Engineer: The target is an AAA family ATPase from Clostridium: MKIISVINYKGGVGKSTLVSNLGALLSEKYNKNVLLVDLDPQASLTFLLMSVDDWRKYYKNERTIRTWFNNSINSKKECDINEFITYDLKVNRILEERGKGSIALIPSHTDLYSIQIDLARNITGNKPRNTARSFMKCISKLNNGFKGIKDNKFDYILLDCQPSFDIITQSAVYSSDAFIIPTKLDYLSTIGVPTLQEHVNTLFNKIEYCIQEYEFKSYKTGRAKLLGVVGTMVKFRRNREVILNRQYRDQLQKQGIRVLNNSIKVCEREIDNDIQIPYVMKSGNLKNDELYKEFEGVLEEILYEL
The starting design is a 75-residue minibinder: MKLSNQQQFIEFLANLMGGNKTEEELIEFLKEHGESGQILLDLQEEIKGMNREEIFKVVKKKQEEVEKALEEVFS

Co-folded model of the target and the binder:
């Protein structure tokens, strides 16, 4: 089972669309069992896979990642994250009919911000050791939750993180084997991506310090690996945009940051006219389709680096 | 010796021109490109002495303007 975080410093980069389509390719093309976890209060991944009405009726109040976090924070016992996994998705019914893998989801909630506040308040202590212990308990919640999942239940878990490096995103990255950074390649990205990588490094430096200084032997060690930057919404007019894109990539690579060769170039095409089905699973002859090949190429690079 | 953050922006612009450009040559080039050139000159001056996070905030605030100027000047 591999856990991959999908993180960025800003929204509007096609992150949730990438996550849903990578999950669909893993399940449909590679016959894998995939868990998608929506950790973004915008709930974009959730609403790509279910209607807002179904979410409001069946999930919002008691069956989202927010409820799981709230139970974990306020309970003496760790809450069972398996109870928050749903297979009741149109995409999963189609996969079953095709005899393929599966996609499961832990839905998000629009009030995840309150969880971030509550987690931050729980980082307390009268001495440095006690503060470090409460920090490690806080940052480990998702990792400990995922330990309650049988090793063979999922081949991959994809964590769709909100575009800020808050405590929930930090917990996701700590729980992960790897992370990817989907971004629109522009001048801002040559500043923002290295800054985000520095925040990840600072997080792991702090975690390693806490474990080693205070001999906290029960906590996971090791760092999530940056697999690479995935260019999204790449403009491909032949002259100016190609030249600028090459220079943006070069600036990142000079800073030691891998940028995947494959990118998602389409920003003007309606990626999903059927709200509940990822683009790569639509019927027809998609295997000759440019966008399908772009998602396939991105996934193949991710799996090669993993 | 590390490049300052404004020197990194100058190097980025110089590489778009094919390299081998002094700061003075870049400034003269940008002055010849009207409003778009002036936008890039103003950005260069504004980011002097800023750290990466400060520059990020400035560039994010002006993102559409900066990207359009880059496309118009260096295409």
């Amino acid at each position: 089972m591999k856990i991959i975080s999908v993180i960025n410093y800003k929204g509007g980069v096609g992150k949730s669309t990438l996550v849903s389509n990578l999950g669909a390719l893993l399940s449909e093309k590679y016959n894998k069992n995939v868990l998608l976890v929506d950790l973004d209060p915008q709930a974009s991944l959730t609403f790509l896979l279910m209607s807002v009405d179904d979410w409001r009726k069946y999930y919002k109040n008691e069956r989202t990642i927010r409820t799981w976090f709230n139970n974990s924070i306020n309970s003496k016992k760790e809450c069972d994250i398996n109870e928050f996994i749903t297979y009741d998705l149109k995409v999963n019914r189609i996969l079953e009919e095709r005899g393929k893998g599966s996609i499961a989801l832990i839905p998000s909630h629009t009030d995840l911000y309150s969880i971030q506040i509550d987690l931050a308040r729980n980082i307390t202590g009268n001495k440095p050791r006690n503060t470090a212990r409460s920090f490690m308990k806080c940052i480990s919640k998702l990792n400990n939750g995922f330990k309650g999942i049988k090793d063979n239940k999922f081949d991959y878990i994809l964590l769709d993180c909100q575009p800020s490096f808050d405590i929930i995103t930090q917990s996701a990255v700590y729980s992960s084997d790897a992370f990817i950074i989907p971004t629109k390649l522009d001048y801002l990205s040559t500043i923002g991506v290295p800054t985000l990588q520095e925040h990840v490094n600072t997080l792991f430096n702090k975690i390693e310090y806490c474990i080693q200084e205070y001999e906290f032997k029960s906590y996971k060690t090791g760092r999530a690996k940056l697999l690479g930057v995935v260019g999204t919404m790449v403009k491909f007019r032949r002259n100016r945009e190609v030249i600028l894109n090459r220079q943006y990539r070069d600036q990142l690579q000079k800073q030691g940051i891998r940028v995947l060769n494959n990118s998602i170039k389409v920003c003007e095409r309606e990626i999903d006219n059927d709200i509940q089905i990822p683009y790569v699973m639509k019927s027809g002859n998609l295997k000759n389709d440019e966008l399908y090949k772009e998602f396939e190429g991105v996934l193949e690079e991710i799996l090669y680096e993993l | 010796m590390k490049l300052s953050n404004q020197q990194q922006f100058i190097e980025f612009l110089a590489n778009l021109m094919g390299g081998n450009k002094t700061e003075e040559e870049l400034i003269e080039f940008l002055k010849e490109h009207g409003e778009s050139g002036q936008i890039l000159l103003d950005l260069q001056e504004e980011i002097k002495g800023m750290n990466r996070e400060e520059i990020f905030k400035v560039v994010k605030k002006k993102q559409e303007e900066v990207e359009k100027a880059l496309e118009e000047v260096f295409s």
Where do they meet?

Analyst: All structures and outcomes here are computed predictions, untested by experiment. Binder helices 1 and 4 lie against a mostly helical site. The binder's F9, F12, F56 and V59 cover a hydrophobic patch around target Y187, L188 and I191, while its L16 and L70 meet target L244. Binder R52, Q63 and E67 supply polar contacts.

Engineer: Take that design as the template, our running best. Which binds more strongly, the template or its F12Y/V59L mutant?

Analyst: The template, by a wide predicted margin. Its F12 sits against target Y187, Q247, Y248 and Q251, and its V59 against target Y187, L188 and I191. The mutant cannot be placed reliably. An added hydroxyl or a longer aliphatic side chain may crowd the interface, but their effects are not separable here.

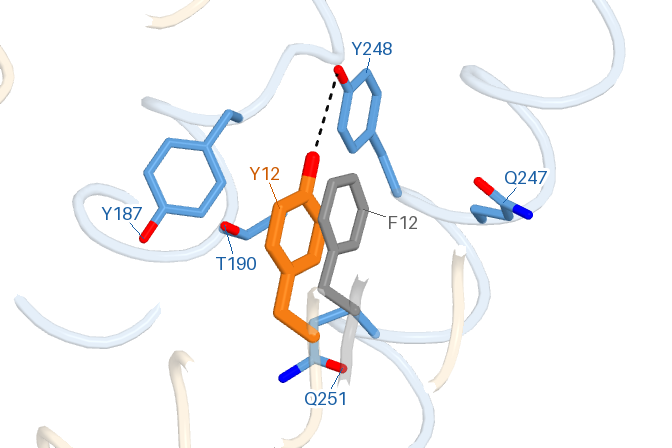
F12Y near target Y187, Q247, Y248 and Q251, with the old side chain gray, the new one orange and target residues blue. Each close-up shows one of several predicted models, with close polar atoms joined by dashes; the text goes by what most predictions agree on, which may be fewer bonds.

Engineer: How does F12Y/E67D look for binding?

Analyst: Very poor; predicted binding deteriorates sharply. In the template, E67 on helix 4 hydrogen-bonds to target Y248 and the backbone of target Y187. Aspartate has less reach, but the mutant's position is too uncertain to show what survives. F12Y appears in both mutants, making it a suspect without isolating it.

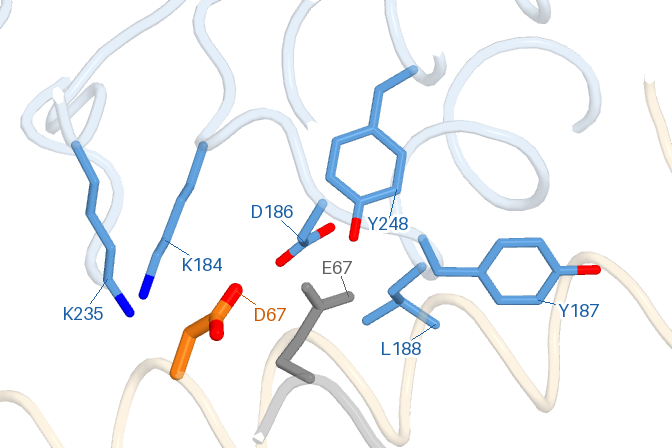
E67D laid onto the template's pose, near target D186, Y187 and Y248.

Engineer: Is R52N likely to be harmful?

Analyst: Yes, it is predicted to be very harmful. Binder R52, on helix 4, rests against target I191 and T195 and forms a salt bridge with target E198. No dependable pose emerges for the mutant, but short, neutral asparagine presumably gives up both the reach and the charge pairing.

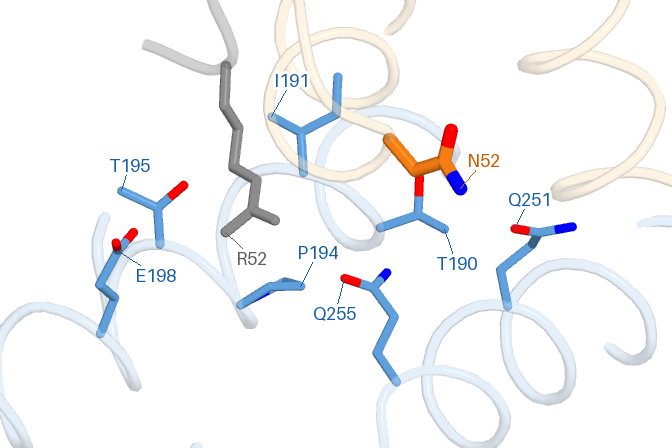
R52N laid onto the template's pose, near target I191, T195 and E198.

Engineer: Does I55V outperform the template?

Analyst: Yes, it is predicted to bind better, and it becomes the template. This helix 4 residue loses one carbon and only grazes target I191 before and after, so the contacts do not explain the gain.

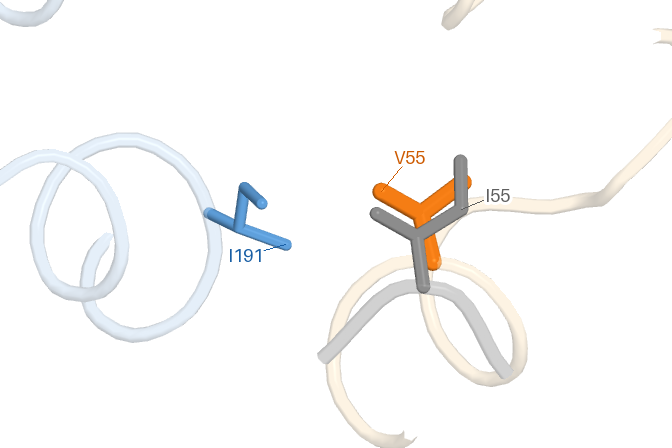
I55V beside target I191.

Engineer: Does F74Y cost us anything?

Analyst: Yes, a great deal of predicted binding. Binder F74 lies in the terminal loop and just brushes target R240. With tyrosine there, the binder has no reliable placement, and so light a contact does not explain why a hydroxyl matters this much.

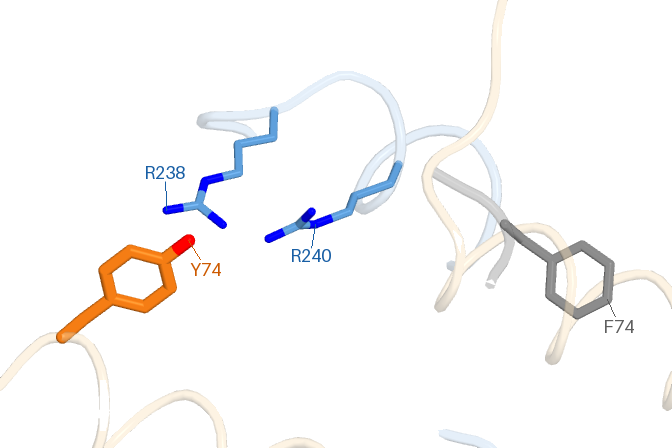
F74Y laid onto the template's pose, near target R238 and R240.

Engineer: How does V59S rank against the template?

Analyst: The template is predicted to bind far more strongly. Its V59 fits against target Y187, L188 and I191, which serine hardly reaches. Binder R52 also loses its packing on target I191. New packing appears, binder V55, E67 and L70 meeting target I191, Y248 and Y187 respectively, but apparently cannot offset a small polar residue over the hydrophobic patch.

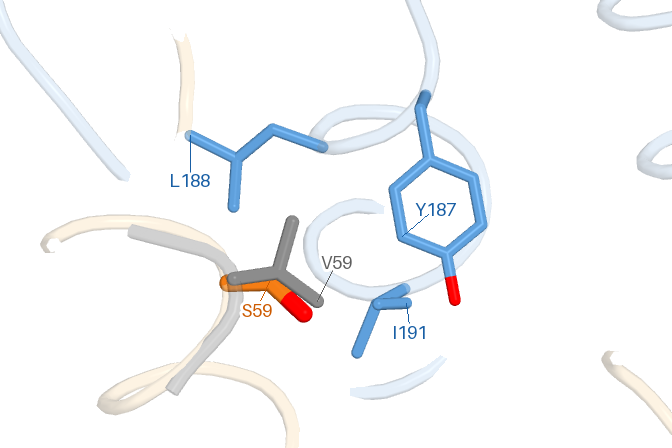
V59S beside target Y187, L188 and I191.

Engineer: What is the outlook for E11D/E67D?

Analyst: Unremarkable, with predicted binding about unchanged, so the template stays. On helix 1, binder D11 loses a faint contact with target K254. Binder D67 keeps the hydrogen bond to the target's Y187 backbone and remains near the like charge of its D186, but no longer packs there or bonds to its Y248. Binder L70 gains contact with target Y187. This tolerance adds to the suspicion on F12Y, although the background differs.

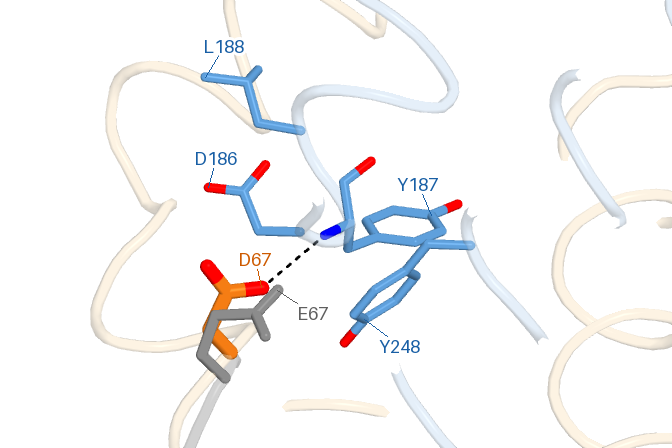
E67D near target D186, Y187, L188 and Y248.

Engineer: Is F9M/F74W likely to hurt binding?

Analyst: Yes, severely, according to the prediction. Methionine replaces the helix 1 ring lying against target Y187, and tryptophan enlarges the loop residue near target R240. Without a trustworthy pose the new contacts are unknown, though the F74Y result makes binder position 74 a plausible cause.

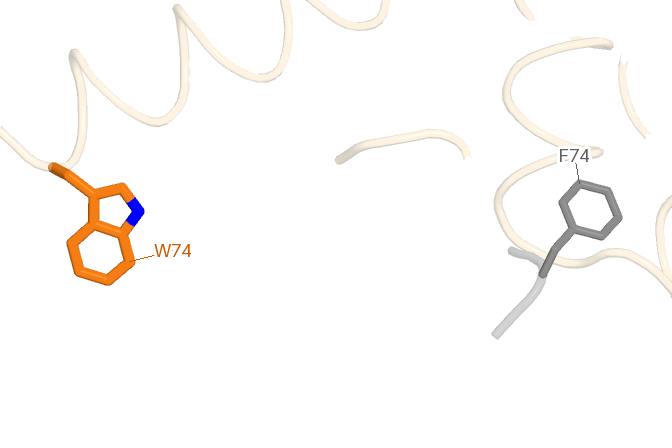
F74W laid onto the template's pose, with no target residue close enough to draw.

Engineer: Does K60R beat the template?

Analyst: No, they are predicted to perform alike, and lysine stays. Both side chains extend from helix 4 to lie against target L188, and both offer a long aliphatic stem with a positive tip.

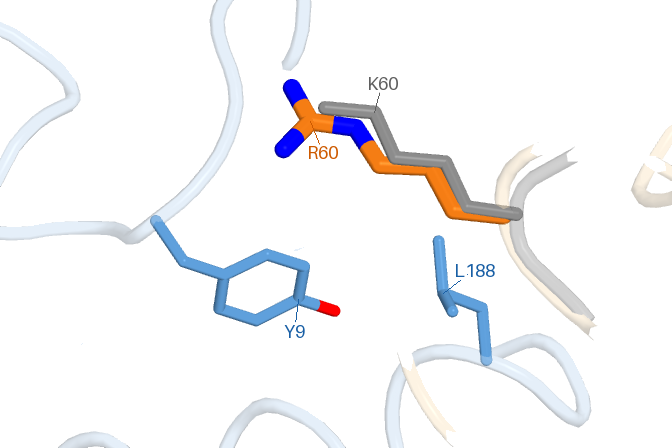
K60R near target Y9 and L188.

Engineer: Is there a binding cost to N5P/Q63E?

Analyst: No, it gains predicted binding, and both mutations join I55V in the template. On helix 1, binder P5 lightly touches target Y187, where asparagine has no steady contact. On helix 4, binder E63 trades glutamine's hydrogen bonds to target K10 and D186 for a salt bridge with that lysine, while sitting near the aspartate's like charge. Packing against target L188 persists. The salt bridge might help, or proline might stiffen the start of the helix; neither is isolated.

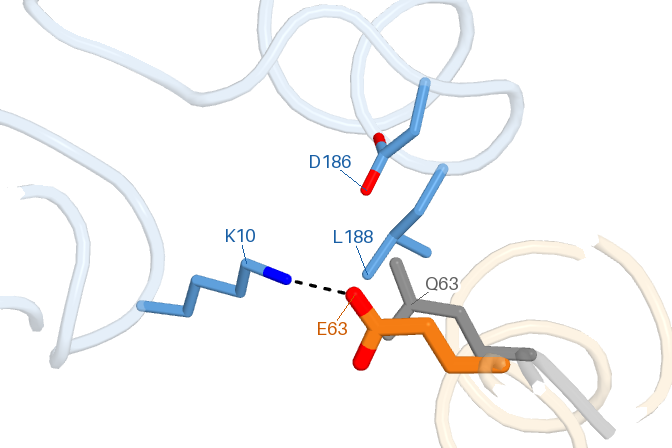
Q63E near target K10, D186 and L188.

Engineer: Which is stronger, R52K/E53V or the template?

Analyst: Neither; their predicted binding looks equivalent, and the template stands. Binder K52 keeps the salt bridge to target E198 and packing on target I191, but drops arginine's current contact with target P194. Next door, valine removes binder E53's hydrogen bond to target H199, and binder V59 stops packing on target I191. Set beside R52N, this suggests that length and positive charge are what position 52 needs.

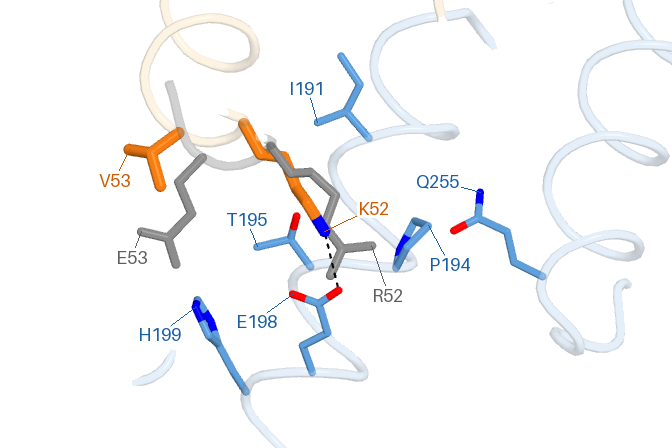
R52K/E53V near target I191, P194, E198 and H199.

Engineer: How does K60R look on the current template?

Analyst: Predicted binding is again essentially unchanged, so it is not carried forward. Arginine meets target L188 just as lysine does.

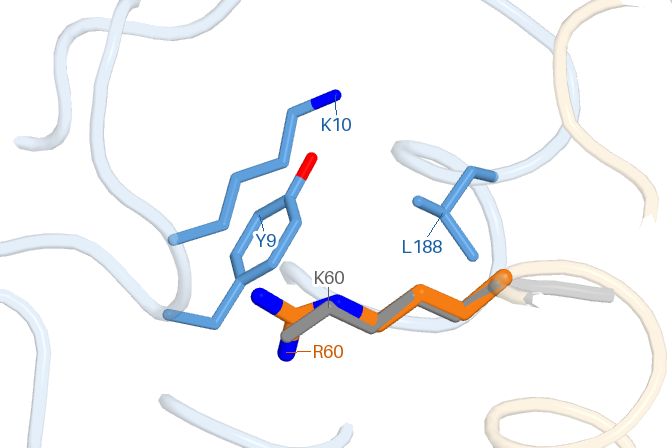
K60R near target Y9, K10 and L188.

Engineer: Would F9M/K60I be harmful?

Analyst: No, it is expected to be neutral, leaving the template as it is. Binder M9 still contacts target Y187, and binder I60 still contacts target L188, suggesting that nonpolar surface matters more here than a ring or a charge. Binder V55 also gains packing on target I191, and binder V66 and L70 on target Y187. That makes F74W the likelier problem in F9M/F74W.

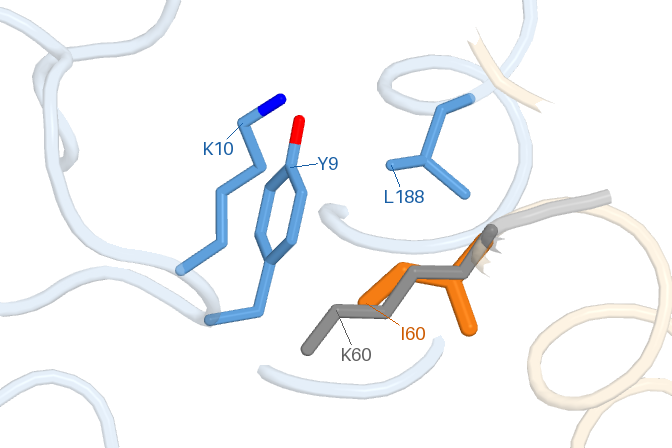
K60I near target Y9, K10 and L188.

Engineer: Does E11W/L16Y outperform the template?

Analyst: No, it underperforms badly in the prediction. On helix 1, binder W11 lies against target Q251 and K254, where glutamate only skims the lysine. Binder Y16 keeps target Q247 but exchanges target L244 for I243, and binder L70 picks up target Y187. Losing leucine's fit against target L244 may be the cost, though either bulky ring could contribute. Added contact need not mean a better design.

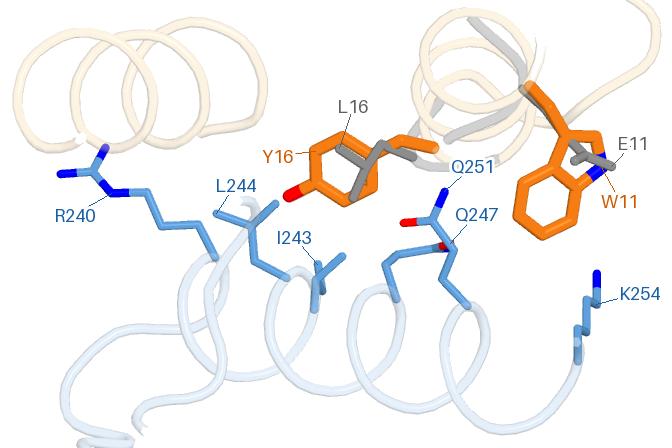
E11W/L16Y near target I243, L244, Q247, Q251 and K254.

Engineer: Do we give up any binding with L26V/E63Q?

Analyst: No, predicted binding improves, and this becomes the template. Binder position 26, on helix 2, has no steady target contact with either side chain. Restoring binder Q63 replaces the salt bridge with hydrogen bonds to target K10 and D186, still against target L188. Relief of charge repulsion or altered packing within the binder could contribute. Since improved mutants change position 63 in both directions, each with a partner mutation, neither residue is established as superior.

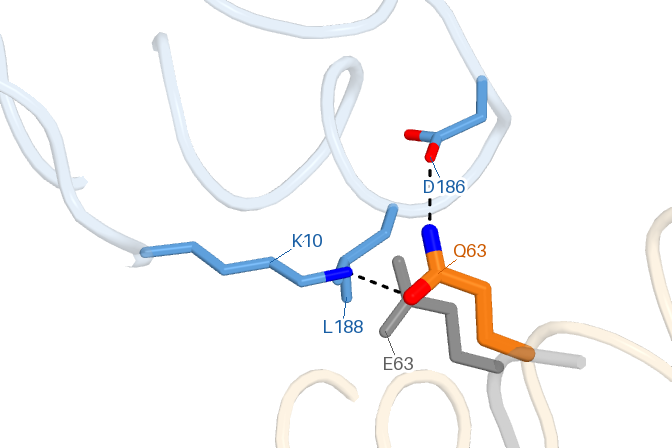
E63Q near target K10, D186 and L188.

Engineer: Where does F12A/Q63W rank against the template?

Analyst: Far below it in predicted binding, with no credible pose. Alanine removes the binder ring that spans target Y187, Q247, Y248 and Q251. Tryptophan puts bulk where glutamine bonds to target K10 and D186. Either could account for the loss.

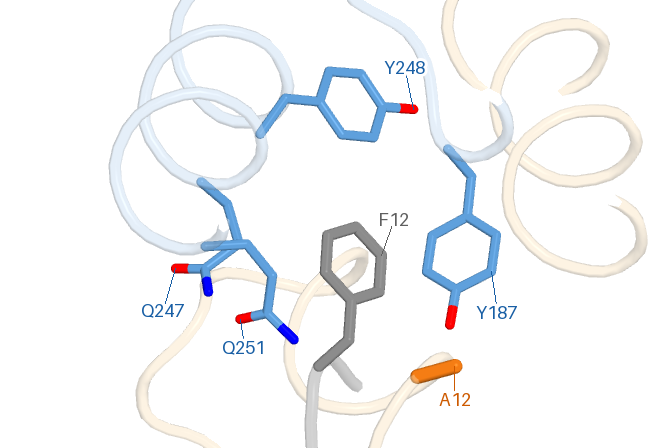
F12A laid onto the template's pose, near target Y187, Q247, Y248 and Q251.

Engineer: Which design is best overall?

Analyst: The N5P/L26V/I55V mutant of the start, which has a confidently modelled interface and is predicted to bind far better: MKLSPQQQFIEFLANLMGGNKTEEEVIEFLKEHGESGQILLDLQEEIKGMNREEVFKVVKKKQEEVEKALEEVFS

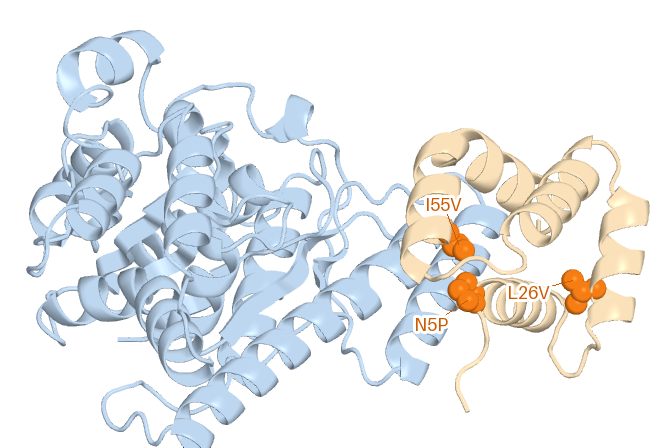
The final complex, with the target pale blue, the binder pale orange and the side chains of N5P/L26V/I55V as orange spheres.

Engineer: What does this target want from a binder?

Analyst: The predictions favor hydrophobic cover for target Y187, L188 and I191, supplied by binder F9, F12, F56 and V59, with binder L16 and L70 against target L244. The case for F56 and L70 rests on contacts alone. Around that core, they favor a long positive residue at binder position 52 for target E198, glutamine or glutamate at 63 for target K10, and a hydrogen-bond acceptor at 67 for the target's Y187 backbone. Binder position 9 appears to accept methionine, and 60 arginine or isoleucine.

They also favor binder V55, with P5 and V26 supported only as parts of pairs, though all three touch the target lightly at most. They argue against small polar residues at binder positions 52 and 59 and against tyrosine at 74. Less certainly, because the mutations come paired, they disfavor replacing binder F12 or adding bulk at 11, 16, 59, 63 or 74.